Nanobody substitutions against a DUF4304 domain-containing protein

The nanobody covered a patch of helices and adjoining loops on a DUF4304 domain-containing protein from Acidobacteriota, where hydrophobic side chains lay among charged ones. All structures and binding effects described here were computed, and none was measured.

Target sequence: MKPPREAVLGCLQKYADRGIFRGFGANVDRNGNLECRFLWHAPETHRLRFDPRRRTLVFVDLLPGVPYPSEMDRALRAYVAGRNSEELPEHRRLDPAKANAGCRNRAGAVSIEVRCLDGDFEYATSRAVKLVNEVFLDFLAGPYDGYMIEHFGAPEE

Starting nanobody: EVQLVESGGGLVQPGGSLRLSCAASGVLSGIVAMGWFRQAPGKGREFVATHFNYRGVVRTNYADSVKGRFTISRDNAGNSVYLQMNSLRAEDTAVYYCLFAALNEYDPDLVVSYWGQGTQVTVSS

Modelled complex:
Amino acid sequence: MKPPREAVLGCLQKYADRGIFRGFGANVDRNGNLECRFLWHAPETHRLRFDPRRRTLVFVDLLPGVPYPSEMDRALRAYVAGRNSEELPEHRRLDPAKANAGCRNRAGAVSIEVRCLDGDFEYATSRAVKLVNEVFLDFLAGPYDGYMIEHFGAPEE
Amino acid sequence: EVQLVESGGGLVQPGGSLRLSCAASGVLSGIVAMGWFRQAPGKGREFVATHFNYRGVVRTNYADSVKGRFTISRDNAGNSVYLQMNSLRAEDTAVYYCLFAALNEYDPDLVVSYWGQGTQVTVSS
Repeated sequence: MKPPREAVLGCLQKYADRGIFRGFGANVDRNGNLECRFLWHAPETHRLRFDPRRRTLVFVDLLPGVPYPSEMDRALRAYVAGRNSEELPEHRRLDPAKANAGCRNRAGAVSIEVRCLDGDFEYATSRAVKLVNEVFLDFLAGPYDGYMIEHFGAPEE
Repeated sequence: EVQLVESGGGLVQPGGSLRLSCAASGVLSGIVAMGWFRQAPGKGREFVATHFNYRGVVRTNYADSVKGRFTISRDNAGNSVYLQMNSLRAEDTAVYYCLFAALNEYDPDLVVSYWGQGTQVTVSS
């Protein structure tokens, strides 16, 4: 059985090896958290933190410019909460016995959080990556494609 | 390894036209989005046009500043995207970049984005 950080890193490294994550780098900070950086959906670096004590993966400040409160903030929360629905295909569903997901909006920057509940960190990591992918391709591309174009089609200067 | 190559830029007078092309060098299947962005000197990169086609959702979007003057299109094979630019103005002067987003061959639920290196468009009297 792999240590939690090794399981998470190994899973993320597989995405990097497949060319999905580019420029992938990882380190362990002084608090024992795994810190990962990579290019994926946008020219800006994605940041992923894994806290092994809280068993939580966080895509840090994934969506900038989402006011709290707002219609978009509420819709994103509802979308993420709905990812455990039995109506979803199993490979895109988050099994509520294995992991849960949530959003945190701090000053208009939304982070996506996934907590591993059963110790299957490969599952939790894979489904966190797929959840974020669906946020871009399904949630944003639907009613919020203007936001996606504005924030991920052009780097902030 | 996929690289995007933009072409068709150049110097043109106000009111003129240019057609930009962008081709992917390599095999891309499962293309879900194509787009054009531009960056003027001393400014941030800004949206110009996109075409999105995934899971039955098809949309084409233009920045307000170019709507009615610019047209995005693609070839039917899917590895090239074009931007027809008509009625060009001085404020259209910029480096133009293309974007492709495509499903990964090893994990086709996941998308990867690719960005070109840019082609210069200059609109000047």

Numbering runs sequentially along each chain and follows no antibody scheme. At the start, the nanobody's CDR3 loop lay across target Tyr15, Arg18, Ile20, Arg22, Trp40, His41 and the helix bearing Lys130 and Asn133. CDR2 met target Glu134, Leu137 and Ala141, while the framework reached Pro43 and the target's C-terminal stretch.

Step 1. R55Y, R59G and N104F were applied to the starting design. Arg55 had formed a salt bridge with target Glu134, near the like-charged Arg92. Arg59 had paired with target Asp145 and hydrogen-bonded to the Ala141 backbone, while Asn104 had bonded to the Arg18 backbone and touched Ile20. The modelled interaction got much weaker, and no reliable pose emerged. Removing several polar anchors at once may have been responsible.

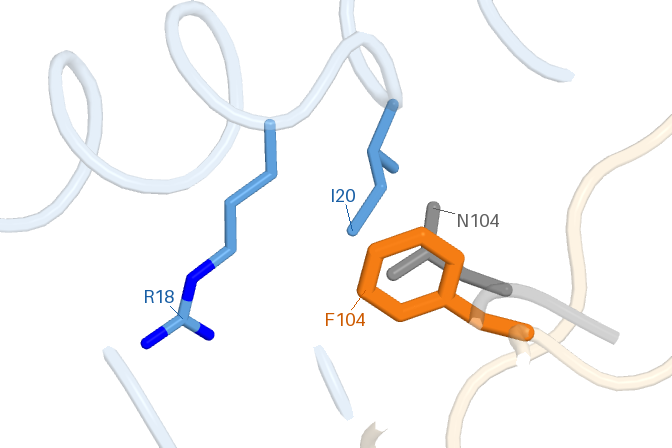
N104F beside target Arg18 and Ile20, with the old side chain gray, the new one orange and target residues blue. The close-ups each come from a single predicted structure, whose polar contacts are dashed; the text follows the consensus of the predictions, so the two can differ.

Step 2. V57H, D109F and S113I came next. Val57 had no lasting contact. Asp109 had engaged target Lys130, His91 and Asn133, and Ser113 had hydrogen-bonded to Arg22 and the His41 backbone. Predicted binding was far worse, with no dependable placement. Phenylalanine cannot form a salt bridge and isoleucine lacks a hydroxyl, so either loss could have unsettled CDR3.

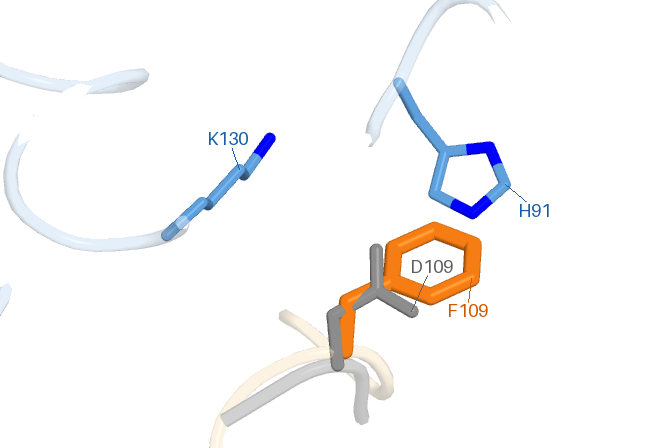
D109F with target His91 and Lys130.

Step 3. Y54R and V57I altered CDR2, where Tyr54 had rested on target Leu137 and Val57 had no steady partner. The variant was predicted to bind better and became the best design so far. Arg54 still lay against Leu137, and Ile57 remained unengaged. In a shifted pose, binder Ala33 and Phe52 reached target Leu140 and binder Arg45 paired with Glu44, although the Arg55 bridge to Glu134 and some C-terminal contacts disappeared. Arginine may suit a leucine flanked by acidic residues, but neither substitution was tested alone.

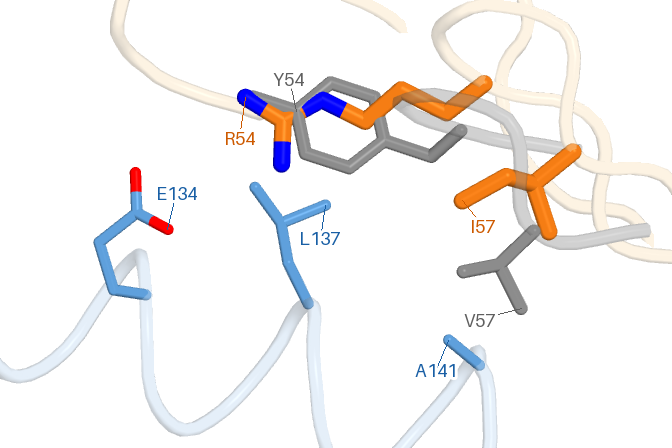
Y54R and V57I with target Glu134, Leu137 and Ala141.

Step 4. A101I, N104F and S113P were made in CDR3. Ala101 had grazed target Phe136 and Leu140, Asn104 had held the Arg18 backbone, and Ser113 had touched His41 and bonded through its backbone to Arg22. The combination was expected to reduce affinity sharply, and its pose was uncertain. Proline restricts the backbone and removes its amide hydrogen, a plausible problem here, though the bulkier residues could also have interfered.

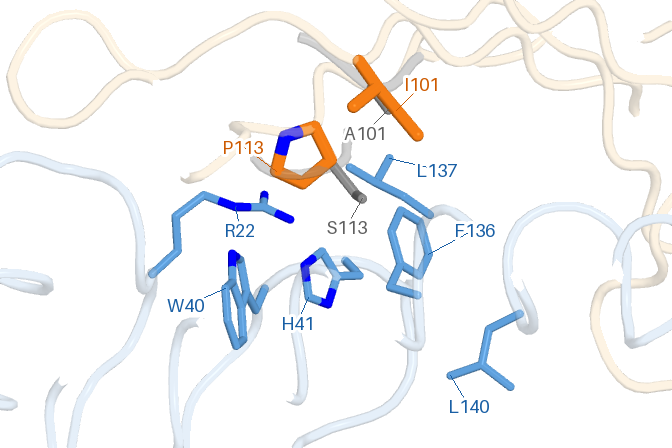
S113P and A101I with target Arg22, Trp40, His41, Phe136, Leu137 and Leu140.

Step 5. T50N, F52M and Y114F were introduced together. Thr50 had brushed target Leu140, Phe52 had packed against Leu140 and Ala141, and Tyr114 had just reached Arg22. The modelled interaction got stronger, making this the best design so far, with Arg54 and Ile57 retained. Asn50 hydrogen-bonded to the target's Ala141 backbone, Met52 lay on Leu137, and Phe114 had no steady contact. As the pose shifted, framework Phe37 settled on target Ala141 and Phe47 on Gly142 and Pro143, while Ala33 left Leu140. A closer fit around this loop probably helped, although the credit could not be divided.

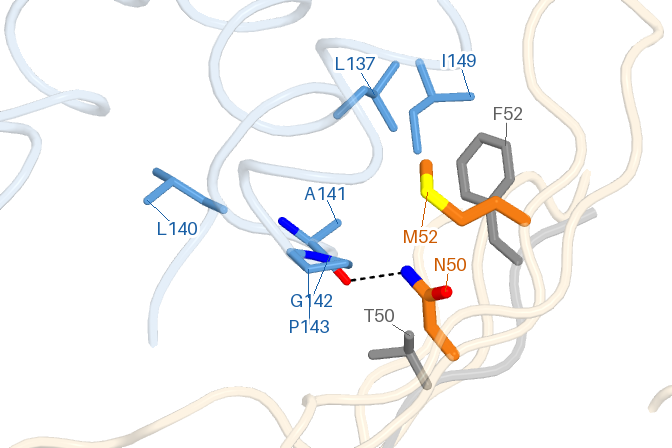
F52M and T50N with target Leu137, Leu140, Ala141, Gly142, Pro143 and Ile149.

Step 6. R55N, L99E and V111F followed. Arg55 was again paired with target Glu134. Leu99 had packed on Phe136 and Ala141, and Val111 on Phe136 and Leu137. The variant was predicted to bind far worse. Asn55 found no partner, and Glu99 moved to target Gly153. Phe111 kept the backbone bonds to Trp40 and Asn133 and added His41 and Pro155, but the framework slid off Ala141 through Pro143. A charge at the hydrophobic patch or extra bulk may have displaced the binder.

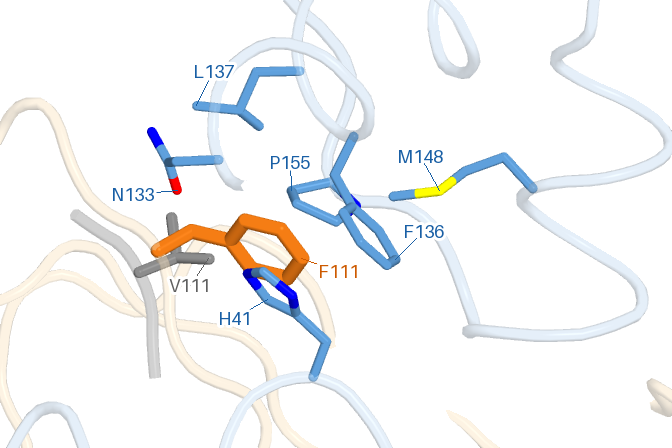
V111F with target His41, Asn133, Phe136, Leu137, Met148 and Pro155.

Step 7. N50I and L110F replaced the asparagine bonded to the target's Ala141 backbone and the leucine nestled among Tyr15, Ile20, Val129, Lys130 and Asn133. Modelled binding weakened greatly. Phe110 kept those neighbours and added Trp40, but Ile50 moved to target Gly153. Binder Phe37 and Leu99 both lost Ala141, and Leu99 also left Phe136. The missing hydrogen bond or the larger ring probably shifted the pose, and the added contacts did not compensate.

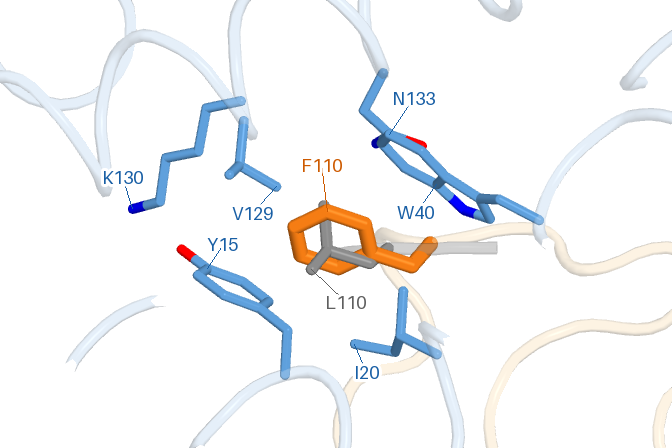
L110F with target Tyr15, Ile20, Trp40, Val129, Lys130 and Asn133.

Step 8. R54L, L99Y and D109K were combined. In the best design so far, Arg54 had both touched target Leu137 and formed a salt bridge with Asp138. Leu99 had covered Phe136 and Ala141, and Asp109 had paired with Lys130. A large drop in affinity was predicted, without a trustworthy pose. Both salt bridges became impossible, and Lys109 may have been repelled by target Lys130.

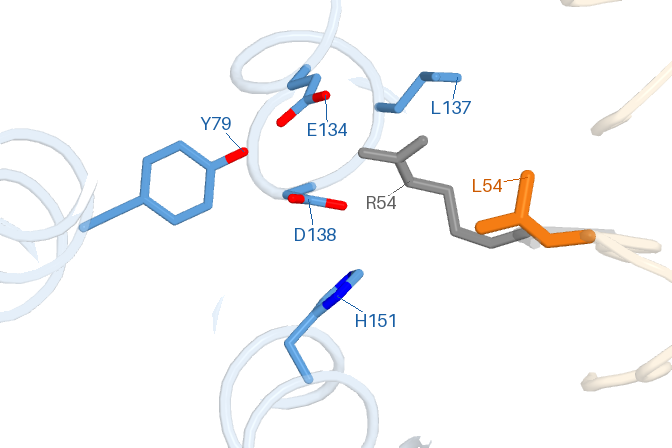
R54L laid onto the earlier design's pose, with target Tyr79, Glu134, Leu137, Asp138 and His151.

Step 9. R55Q, L99M and V112W changed the partners of target Glu134, of Phe136 and Ala141, and of Ile20, respectively. The modelled interaction was far weaker, and the binder had no clear position. Glutamine lacked the charge to pair with Glu134, and tryptophan may have been too large for the space beside Ile20.

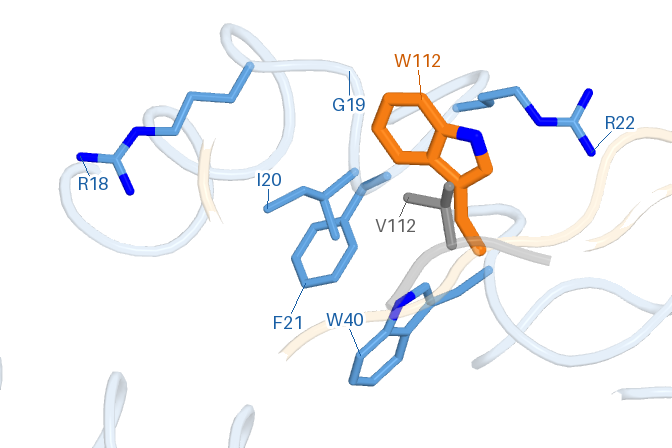
V112W with target Arg18, Gly19, Ile20, Phe21, Arg22 and Trp40.

Step 10. V32L, N104H and S113N were tried together. Val32 had lightly touched target Leu137, Asn104 had met Arg18 and Ile20, and Ser113 had bonded to Arg22 and the Trp40 backbone while touching His41. This set was expected to reduce affinity greatly and gave no convincing pose. Histidine and asparagine can both hydrogen-bond, so size and geometry may have mattered as well as polarity.

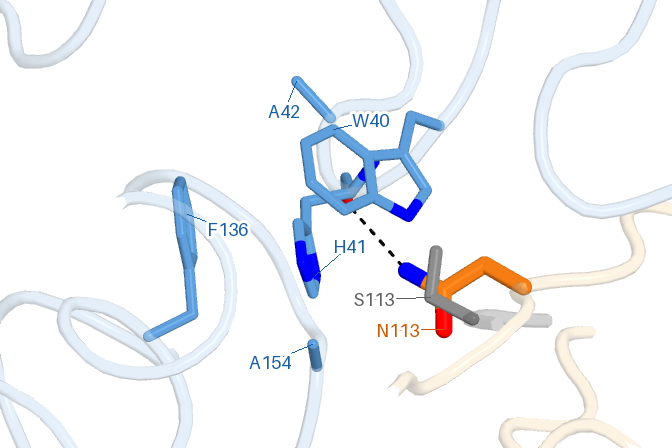
S113N with target Trp40, His41, Ala42, Phe136 and Ala154.

Step 11. S29L and L103P changed CDR1 and CDR3 residues that had no steady target contact. The design was predicted to bind much worse. Neither new residue engaged the target, yet framework Phe37 and Phe47 moved from Ala141 through Pro143 to Gly153 and Ile149. Direct contacts did not explain this, though proline might have reshaped CDR3.

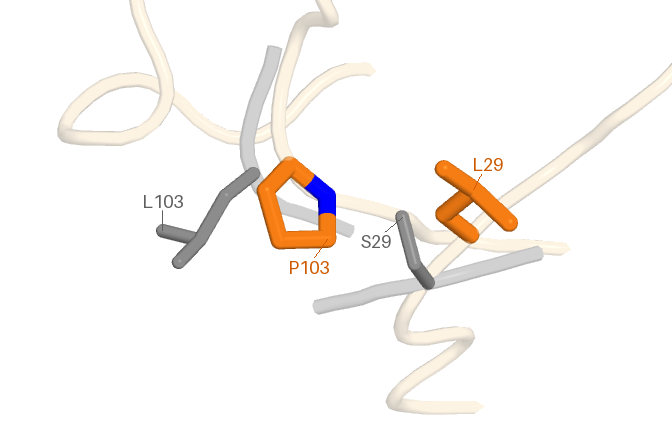
S29L and L103P, with no target residue close enough to draw.

Step 12. R55W, V112N and S113L replaced the arginine paired with target Glu134, the valine against Ile20 and the serine beside Arg22, Trp40 and His41. Predicted affinity fell steeply, and no credible pose was found. The likely costs were a lost salt bridge, a polar group against Ile20 and a bulky side chain in place of a small hydroxyl-bearing one.

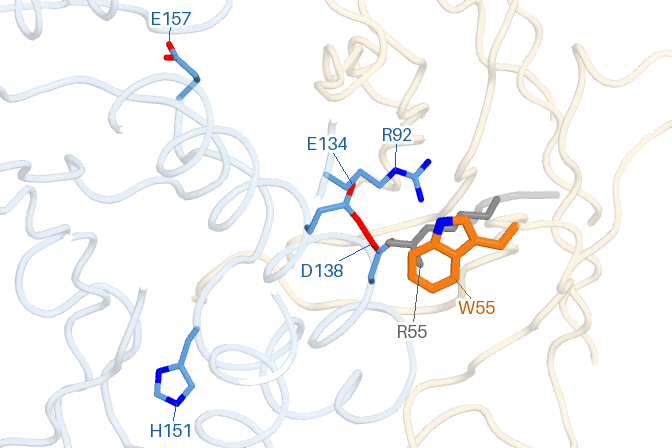
R55W with target Arg92, Glu134, Asp138, His151 and Glu157.

Step 13. D109R and S113R put arginines where Asp109 had engaged target Lys130 and Asn133, and where Ser113 had met Arg22, Trp40 and His41. The modelled interaction got far weaker, in a different pose. Arg109 touched target Leu137 and bonded to the Glu157 backbone. Arg113 kept its backbone bond to Arg22 but reached Phe152, Ala154 and Glu156, forming a salt bridge with the last. Charge reversal beside Lys130 and crowding near His41 may have driven the rearrangement.

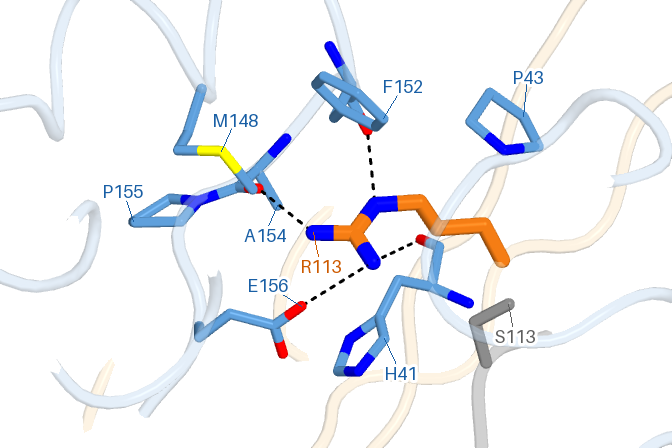
S113R with target His41, Pro43, Met148, Phe152, Ala154, Pro155 and Glu156.

Step 14. N50T, R54Y and F114Y restored starting residues. Asn50 had bonded to the target's Ala141 backbone, Arg54 had met Leu137 and Asp138, and Phe114 had no steady partner. The variant was predicted to bind far worse. Thr50 lost the hydrogen bond, Tyr54 kept Leu137 without the salt bridge, and Tyr114 only skimmed Arg22. Binder contacts with Ala141 and Gly142 also loosened. Met52 and Ile57 were thus insufficient by themselves, and the polar links of Asn50 and Arg54 were the likeliest missing pieces.

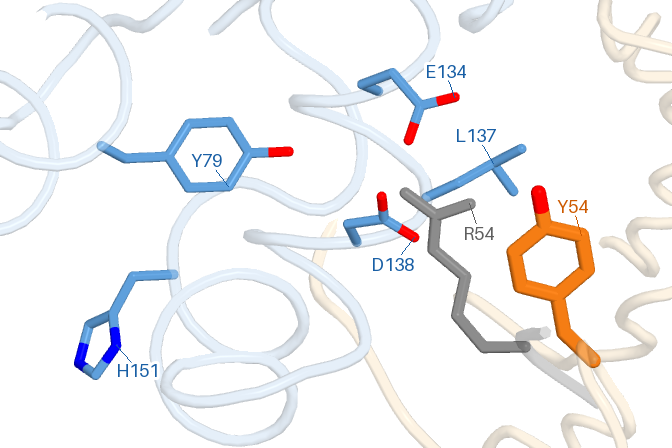
R54Y with target Tyr79, Glu134, Leu137, Asp138 and His151.

Step 15. S29L and M34Q altered CDR1 residues with no steady hold on the target. Predicted binding was essentially unchanged, and the substitutions were not kept. Neither new residue made a lasting contact. Since Leu29 was tolerated here, L103P was the more probable cause of the loss in step 11.

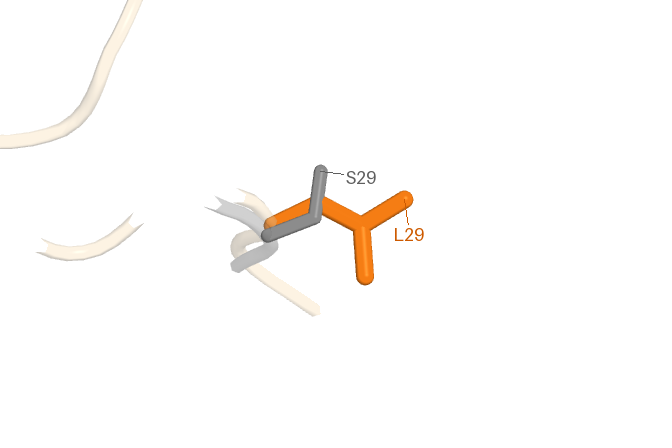
S29L, with no target residue close enough to draw.

The best design overall came from step 5 and carried T50N, F52M, Y54R, V57I and Y114F. It had a confidently modelled interface and was predicted to bind far better than the starting nanobody.

Final nanobody: EVQLVESGGGLVQPGGSLRLSCAASGVLSGIVAMGWFRQAPGKGREFVANHMNRRGIVRTNYADSVKGRFTISRDNAGNSVYLQMNSLRAEDTAVYYCLFAALNEYDPDLVVSFWGQGTQVTVSS

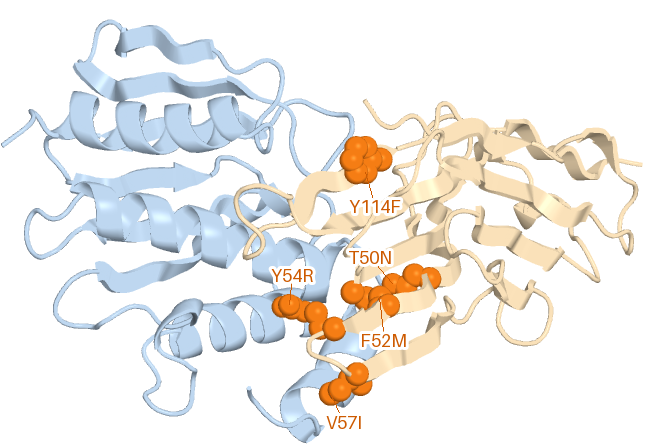
The whole final complex, with the target pale blue, the binder pale orange and side chains that differ from the start as orange spheres.

What this target wants had to be inferred from grouped substitutions. The predictions favored keeping CDR3 intact, with aliphatic Leu110, Val111 and Val112 on the hydrophobic surface formed by target Tyr15, Ile20, Val129, Phe136 and Leu137, and Leu99 against Phe136 and Ala141. They favored a small polar Ser113 beside target Trp40 and His41, and Asn104 at the Arg18 backbone. Charges were best matched, with binder Asp109 opposite Lys130, Arg54 opposite Asp138 and Arg55 opposite Glu134. At the target's Ala141 to Pro143 loop, the preferred arrangement combined a hydrogen bond from Asn50 with aromatic packing from framework Phe37 and Phe47.

The predictions disfavored variants that removed or reversed those charges, enlarged residues 110 to 113, replaced Leu99 or put proline into CDR3. New contacts with the target's C-terminal stretch repeatedly accompanied weaker modelled binding when they came at the expense of the established pose.